# Mutational analysis of a nanobody against a Bifidobacterium tail assembly chaperone

The target is a tail assembly chaperone from Bifidobacterium, or possibly one domain of it.

Target sequence: MAEPDYKPVEIQLDDTPDLPDVHLDVLGMKLDLPNLNSAELPLEVVQAVLLIKSKTVLDDTTAFQATSVFLAYFEHERPNFWAKLKTTDRPIAWINATVKAWAEQSGIDPKSVS

Starting nanobody, numbered sequentially along the chain: QVQLVETGGGLVQAGGSLRLSCAASGRISSLSARAWFRQAPGTEREFVALILPNGSTFYADSVKGRFVISRDNDKNMAYLQMNSLKSEDTAIYYCGALSLRKFWGGGDDGDPDYWGQGTQVTVSS

Co-folded model of the target and the binder:
Amino acid sequence: MAEPDYKPVEIQLDDTPDLPDVHLDVLGMKLDLPNLNSAELPLEVVQAVLLIKSKTVLDDTTAFQATSVFLAYFEHERPNFWAKLKTTDRPIAWINATVKAWAEQSGIDPKSVS
Amino acid sequence: QVQLVETGGGLVQAGGSLRLSCAASGRISSLSARAWFRQAPGTEREFVALILPNGSTFYADSVKGRFVISRDNDKNMAYLQMNSLKSEDTAIYYCGALSLRKFWGGGDDGDPDYWGQGTQVTVSS
């Protein structure tokens, strides 16, 4: 019995991504984050940002899914910032402001032209 | 209309324990965040604890290590286990619910969309 023939898939990678990192000051802590358009982030994080920015009215399920993605990212990839968030009495407000600033400085901004 | 109801308050000796319960009506999503706040006479309402639908918890420094927030999503319940109670914990305790859609709306200071009527906790020395 013969195994199926699996065909390799090849990709061509860009050598020089043109996506600057994001540098924030949150709760007095310097926070260095990849650009949200970069290939360095888990696809789920990028997908959550695009879904939020789609301008559709969010339902509770979508809001929970997006929130969970960003909370998991901070807890696992930025544990010092996560610990700092645990010291505030407004954690929801600070997490929201951080993600908003991250998206805006990644170039995922609403129009700001007058 | 009242959509959150606290129970379990009462009088307790310092060093004792109480467990507060918060029942939410079916109009409050089980995917919302749940919080406890408290207010002593002559003070502003202050944050006590928050639990997100994924189980992540946040506590005020004054209660950290003594209080435990939990939730039961199937019953749409939130709980606050209060241990090693001090006279400074005497207050009216309010439960609240916060839509995670506000998480993305900006400009929010983290206050709940819905509040209960409160339950008195009195800690005697």

All structures and mutational effects described here come from computation, and none is measured experimentally.

## 1. Phe58 to Leu and Asp108 to Gln

Mutating nanobody Phe58 to Leu and Asp108 to Gln gives a large predicted loss against the starting design, which remains the reference. Phe58, in CDR2, packs against target Trp82, Leu85, Lys86 and Pro91, whereas Asp108, in CDR3, only grazes target Ala93. The variant has no reliably modelled pose. The lost aromatic ring is the likelier cause, but this pair cannot separate the two effects.

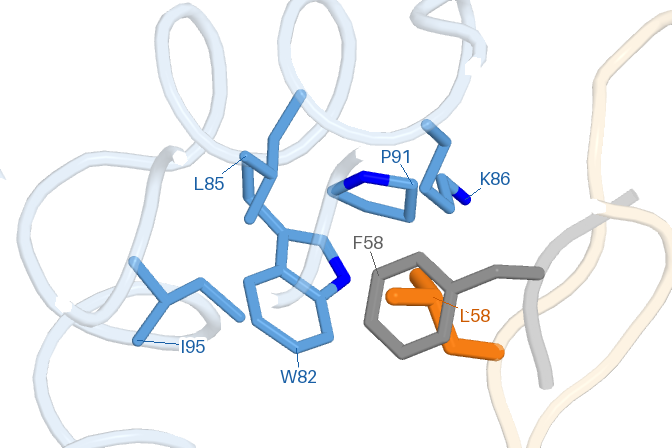
Phe58 to Leu near target Trp82, Leu85, Lys86 and Pro91, with the old side chain gray, the new one orange and target residues blue. Here and below, any dashes link polar atoms that lie close in one sampled model; the text counts only contacts that most of the models share.

## 2. Phe58 to Tyr

Changing Phe58 to Tyr is predicted to be severely damaging. Tyrosine keeps the ring that lies against target Trp82, Leu85, Lys86 and Pro91, yet the variant cannot be placed with confidence. This largely nonpolar site may lack room or a hydrogen-bond partner for the added hydroxyl.

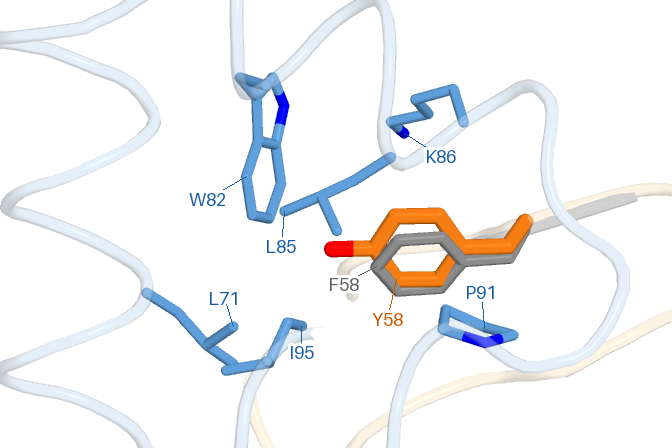
Phe58 to Tyr, laid onto the reference pose, with target Leu71, Trp82, Leu85 and Pro91.

## 3. Asn54 to Leu

With Asn54 to Leu in CDR2, computed binding is essentially unchanged, and the mutation is not retained. Asparagine lies just within reach of target Phe64, Ser68 and Leu71. Leucine packs against Phe64, and nanobody Trp104 gains a main-chain hydrogen bond with target Lys111, but these additions bring no evident benefit.

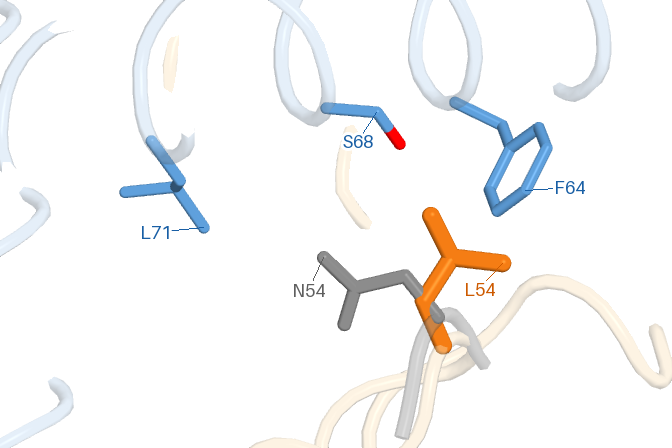
Asn54 to Leu beside target Phe64, Ser68 and Leu71.

## 4. Phe58 to Met

Predicted affinity decreases sharply when Phe58 is mutated to Met. No dependable pose emerges to show what replaces the ring's packing around target Trp82 and Pro91. Methionine is hydrophobic, but its flexible chain probably substitutes poorly for a broad, rigid face.

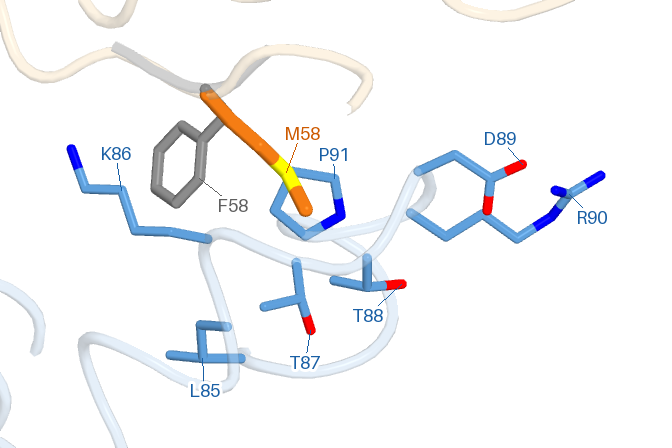
Phe58 to Met, laid onto the reference pose, with target Leu85, Lys86, Arg90 and Pro91.

## 5. Asp109 to Pro

Asp109 to Pro, in CDR3, is predicted to be tolerated without improving on the reference. The aspartate makes a backbone-mediated hydrogen bond with target Arg90, while proline instead rests against target Asn96. Either the new packing offsets the lost bond or neither matters much.

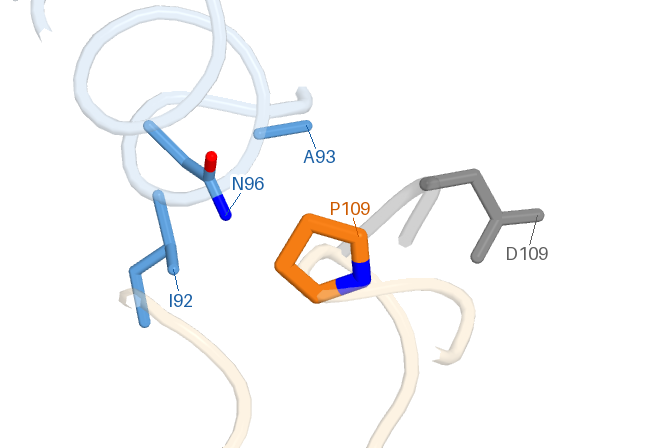
Asp109 to Pro, with the reference laid onto the new pose, near target Ile92, Ala93 and Asn96.

## 6. Phe58 to Leu

On its own, Phe58 to Leu produces a large predicted loss. The binding mode is again uncertain, so this mutation suffices to explain variant 1. Leucine presumably cannot cover the surface that the ring spans between target Trp82, Leu85, Lys86 and Pro91.

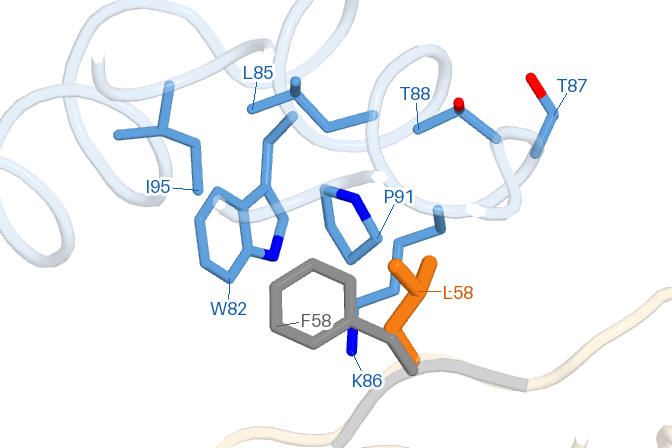
Phe58 to Leu, laid onto the reference pose, with target Trp82, Leu85, Lys86 and Pro91.

## 7. Phe58 to Ile

Computed binding goes down steeply with Phe58 to Ile. Modelling does not settle on an arrangement for this variant. Isoleucine branches close to the backbone and probably reaches less far toward target Trp82 and Leu85, another sign that hydrophobicity alone is insufficient here.

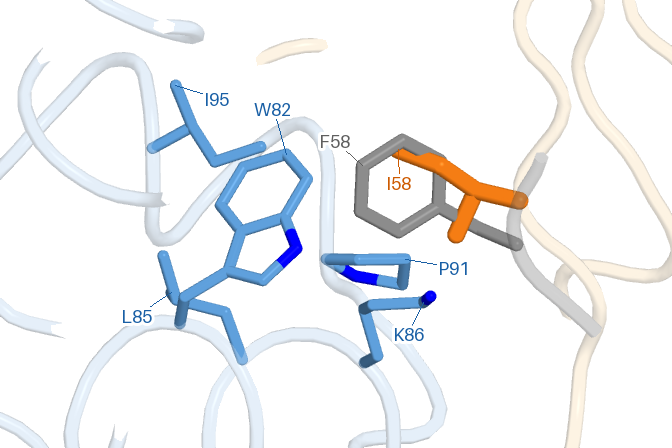
Phe58 to Ile among target Trp82, Leu85, Lys86 and Pro91.

## 8. Asp108 to Glu

Mutating Asp108 to Glu leaves predicted affinity about the same, and the reference stands. A glancing contact with target Ala93 gives way to an equally marginal one with target Asn96. The charge is conserved, and the extra length appears to find no useful partner.

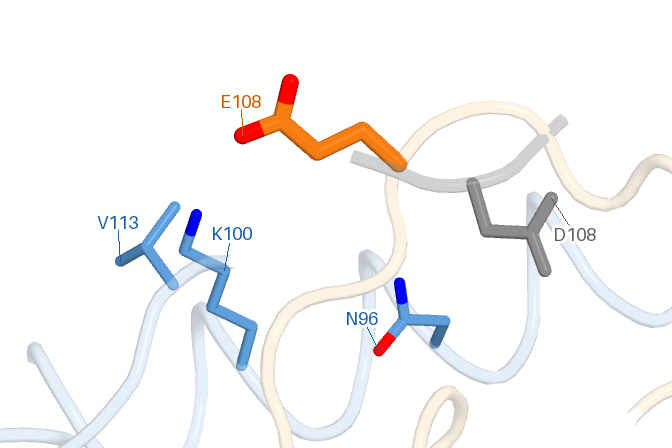
Asp108 to Glu near target Asn96, Lys100 and Val113.

## 9. Leu50 to Phe

Leu50 to Phe, in CDR2, results in a predicted loss. Leucine sits against target Pro91 and Ile92, and the phenylalanine variant has no trustworthy pose. A larger, flat side chain may fit poorly where a branched aliphatic one is accommodated.

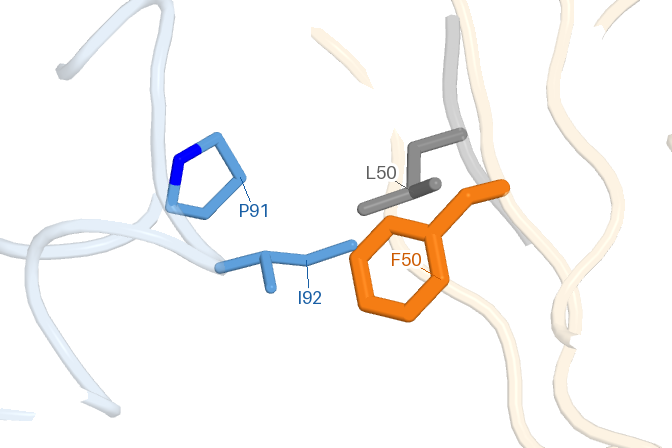
Leu50 to Phe beside target Pro91 and Ile92.

## 10. Asn54 to Asp and Phe58 to Tyr

Combining Asn54 to Asp with Phe58 to Tyr is predicted to be highly damaging. Asn54 only skims target Phe64, Ser68 and Leu71 in the reference, and the variant's contacts cannot be assigned reliably. Tyr58 alone has a similar outcome, so the effect of the new negative charge remains unknown.

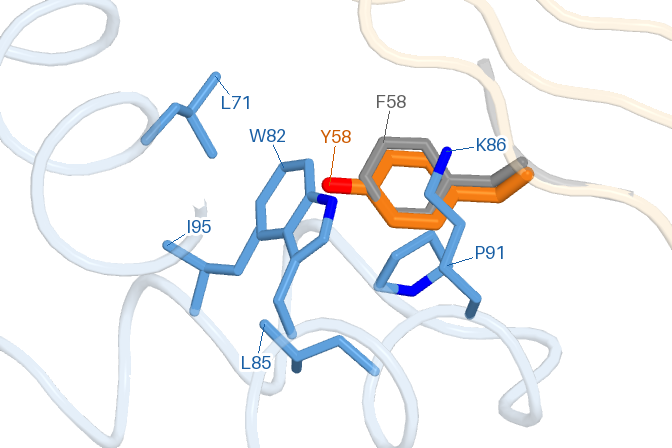
Phe58 to Tyr in the double variant, laid onto the reference pose, with target Leu71, Trp82, Leu85 and Pro91.

## 11. Phe58 to Ser

Replacing Phe58 with Ser makes computed binding go down markedly. The complex is not confidently modelled. Small, polar serine would be expected to give up most of the packing against target Trp82, Leu85, Lys86 and Pro91.

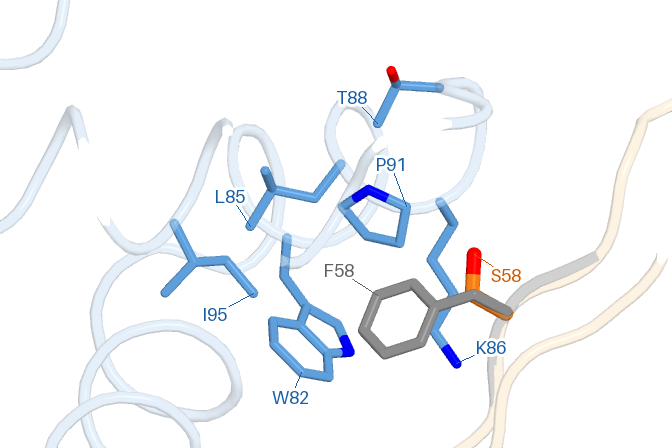
Phe58 to Ser, laid onto the reference pose, with target Trp82, Leu85, Lys86 and Pro91.

## 12. Tyr59 to Trp and Phe103 to Tyr

Predicted affinity decreases with Tyr59 to Trp in CDR2 and Phe103 to Tyr in CDR3. Tyr59 scarcely reaches target Lys86, while Phe103 packs against target Thr67 and Ile95 and has a backbone-mediated hydrogen bond with Asn96. Both mutations add bulk, but with the pose unresolved and neither tested alone, the cause is open.

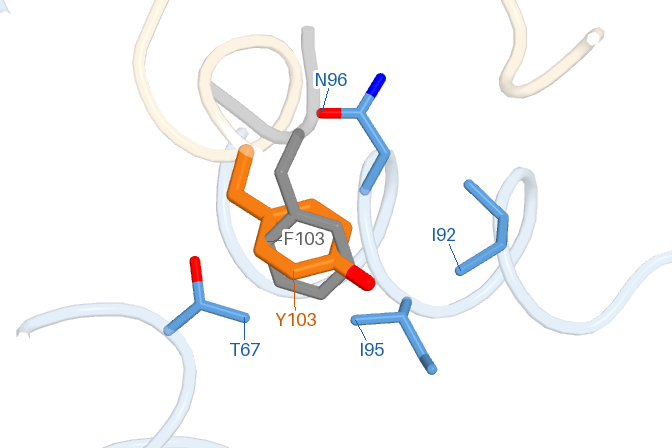
Phe103 to Tyr among target Thr67, Ile92, Ile95 and Asn96.

## 13. Leu31 to Gly and Phe58 to Tyr

Leu31 to Gly together with Phe58 to Tyr gives a large predicted loss. Leu31, in CDR1, covers target Asp60, Thr61 and Phe64, and glycine has no side chain to do so. The variant's placement is doubtful, however, and Tyr58 could account for the whole result.

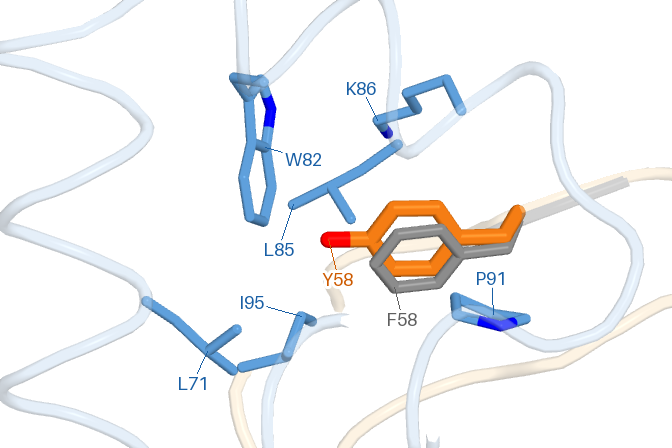
Phe58 to Tyr, from the variant also carrying Gly31, laid onto the reference pose with target Trp82, Leu85 and Pro91.

## 14. Phe103 to Val

Phe103 to Val brings a large predicted gain, and this variant becomes the reference. Valine keeps the contact with target Ile95 and the hydrogen bond with Asn96, and packs against Ile92 instead of Thr67. Nanobody Lys102 and Gly105 now also form backbone-mediated hydrogen bonds with target Asn96, although nanobody Leu52 loses its packing against target Leu71. The compact side chain probably lets CDR3 settle more favorably along the helix bearing Asn96.

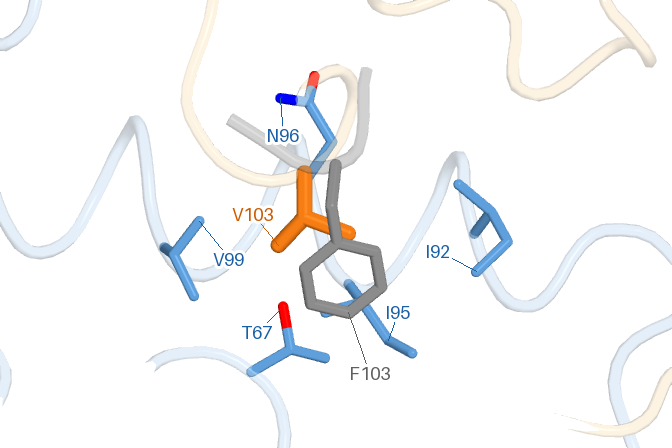
Phe103 to Val with target Thr67, Ile92, Ile95, Asn96 and Val99.

## 15. Leu52 to Phe

On the Val103 background, Leu52 to Phe in CDR2 is predicted to be advantageous and is carried forward. Leucine makes only faint contact with target Leu71 and Ile92, whereas phenylalanine packs against both and reaches Thr67 and Ile95. The ring may fill space vacated by Phe103. Nanobody Phe58 also packs more closely against target Trp82, while nanobody Ser99 loses a hydrogen bond to target Asp60 and Val103 no longer packs against target Ile92.

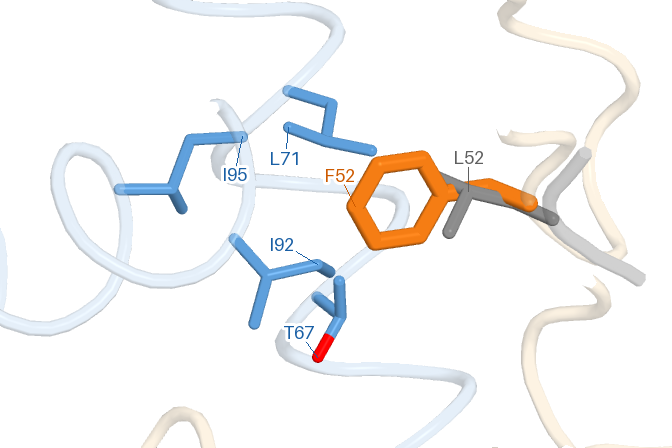
Leu52 to Phe among target Thr67, Leu71, Ile92 and Ile95.

## 16. Leu50 to His

Computed binding goes down heavily when Leu50 is mutated to His, so leucine stays. Histidine still contacts target Pro91 and Ile92, but nanobody Leu31 loses its packing against target Thr61 and nanobody Lys102 its bond with target Asn96. As with phenylalanine, a flat ring seems ill-suited to this site, and burying polar atoms against nonpolar neighbors may add to the cost.

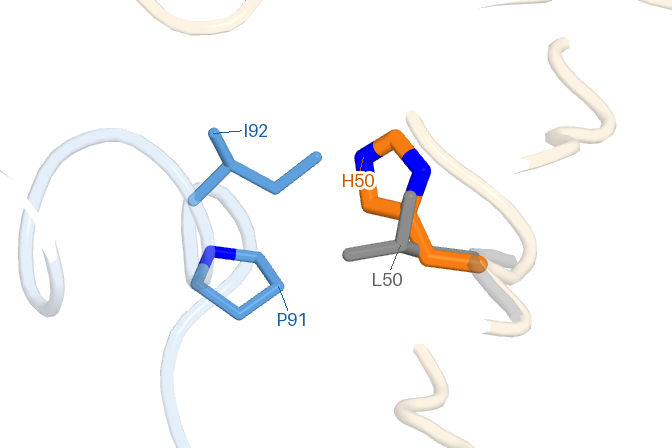
Leu50 to His beside target Pro91 and Ile92.

## 17. Ser56 to Tyr and Lys102 to Arg

With Ser56 to Tyr in CDR2 and Lys102 to Arg in CDR3, predicted affinity increases, and both mutations enter the reference. Serine contacts only target Trp82, while tyrosine also packs against Leu71 and Glu75 and hydrogen-bonds to Glu75. Arg102 keeps the lysine's backbone-mediated bond with target Asn96. Nanobody Asn54 now packs against target Phe64 and bonds to Ser68, and nanobody Asp108 packs against target Ala93. The contacts point toward Tyr56, but neither mutation is isolated.

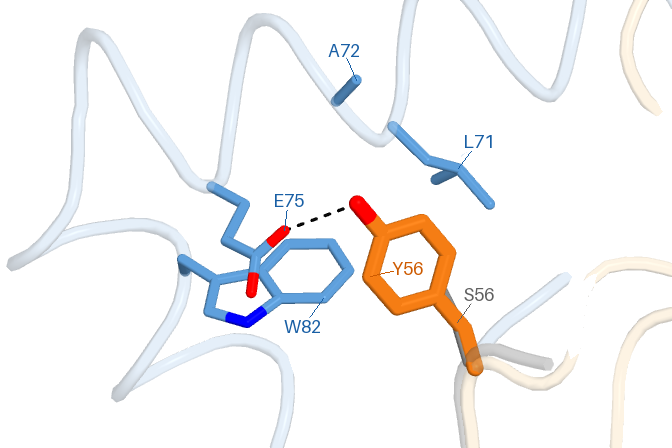
Ser56 to Tyr with target Leu71, Ala72, Glu75 and Trp82.

## 18. Tyr56 to Phe and Val103 to Asn

The pair Tyr56 to Phe and Val103 to Asn is predicted to be damaging and is discarded. Phe56 keeps the ring contacts and adds target Ala72, but cannot hydrogen-bond to Glu75. Asn103 only brushes target Asn96, with which valine has a backbone-mediated bond. The nanobody shifts: its Ser32 and Ala33 meet target Phe64 and its Phe37 meets target Ile92, while Leu31 leaves target Asp60 and Phe64, and Phe52 leaves target Ile92. Either mutation could be responsible.

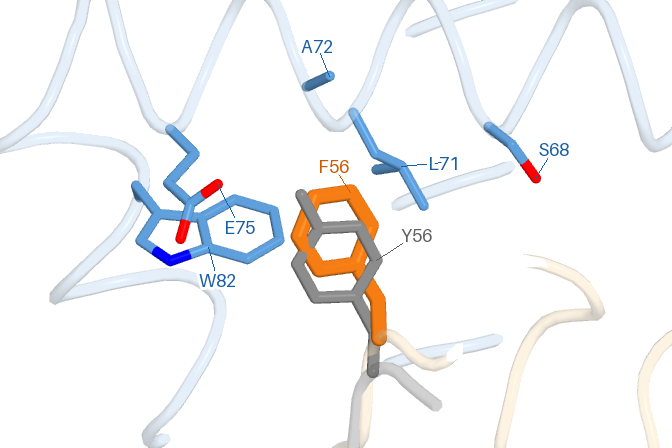
Tyr56 to Phe with target Ser68, Leu71, Ala72, Glu75 and Trp82.

## 19. Val103 to Trp

Val103 to Trp causes a predicted loss, leaving the reference unchanged. Tryptophan packs broadly against target Thr67, Ile92, Ile95 and Asn96, but neither it nor nanobody Arg102 keeps a hydrogen bond with Asn96. Nanobody Phe52 also loses target Ile92 and nanobody Arg101 loses target Ala63, although nanobody Ser29 gains a bond with target Asp60. The indole probably crowds its neighbors, consistent with valine outperforming phenylalanine here.

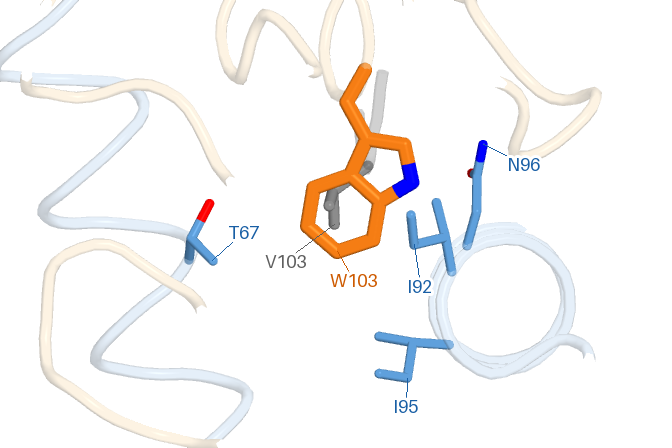
Val103 to Trp among target Thr67, Ile92, Ile95 and Asn96.

## Resulting design and requirements of the target

The best design is variant 17, which carries Leu52 to Phe, Ser56 to Tyr, Lys102 to Arg and Phe103 to Val. Its interface is confidently modelled and shows a large predicted gain over the start.

Final nanobody sequence: QVQLVETGGGLVQAGGSLRLSCAASGRISSLSARAWFRQAPGTEREFVALIFPNGYTFYADSVKGRFVISRDNDKNMAYLQMNSLKSEDTAIYYCGALSLRRVWGGGDDGDPDYWGQGTQVTVSS

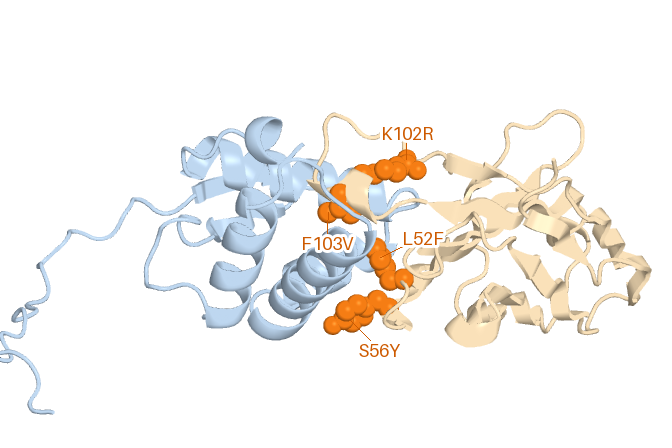
The final complex, with the target pale blue, the nanobody pale orange and side chains that differ from the start as orange spheres.

The predictions favor closely fitted nonpolar side chains against the target's helices. In CDR2, they favor Phe58 against target Trp82, Leu85, Lys86 and Pro91, aliphatic Leu50 against target Pro91 and Ile92, and Phe52 bridging target Thr67, Leu71, Ile92 and Ile95. Tyr56 appears well suited to target Glu75 and Trp82, though it is tested only alongside Arg102. In CDR3, they favor a compact, nonpolar residue at 103, with the surrounding loop hydrogen-bonded to target Asn96.

Other modelled contacts are not tested individually. Nanobody Trp104 lies among target Ile52, Leu58, Ala63, Ala66, Thr67, Phe70 and Val99, nanobody Leu31 and Leu100 cover target Phe64, and nanobody Arg101 forms a salt bridge with target Asp60. Nanobody positions 54, 108 and 109 tolerate the single mutations tried on the starting design.

The predictions disfavor every replacement tried for Phe58, even tyrosine, as well as phenylalanine or histidine at 50 and bulky aromatics at 103, where additional packing appears to come at the expense of neighboring contacts.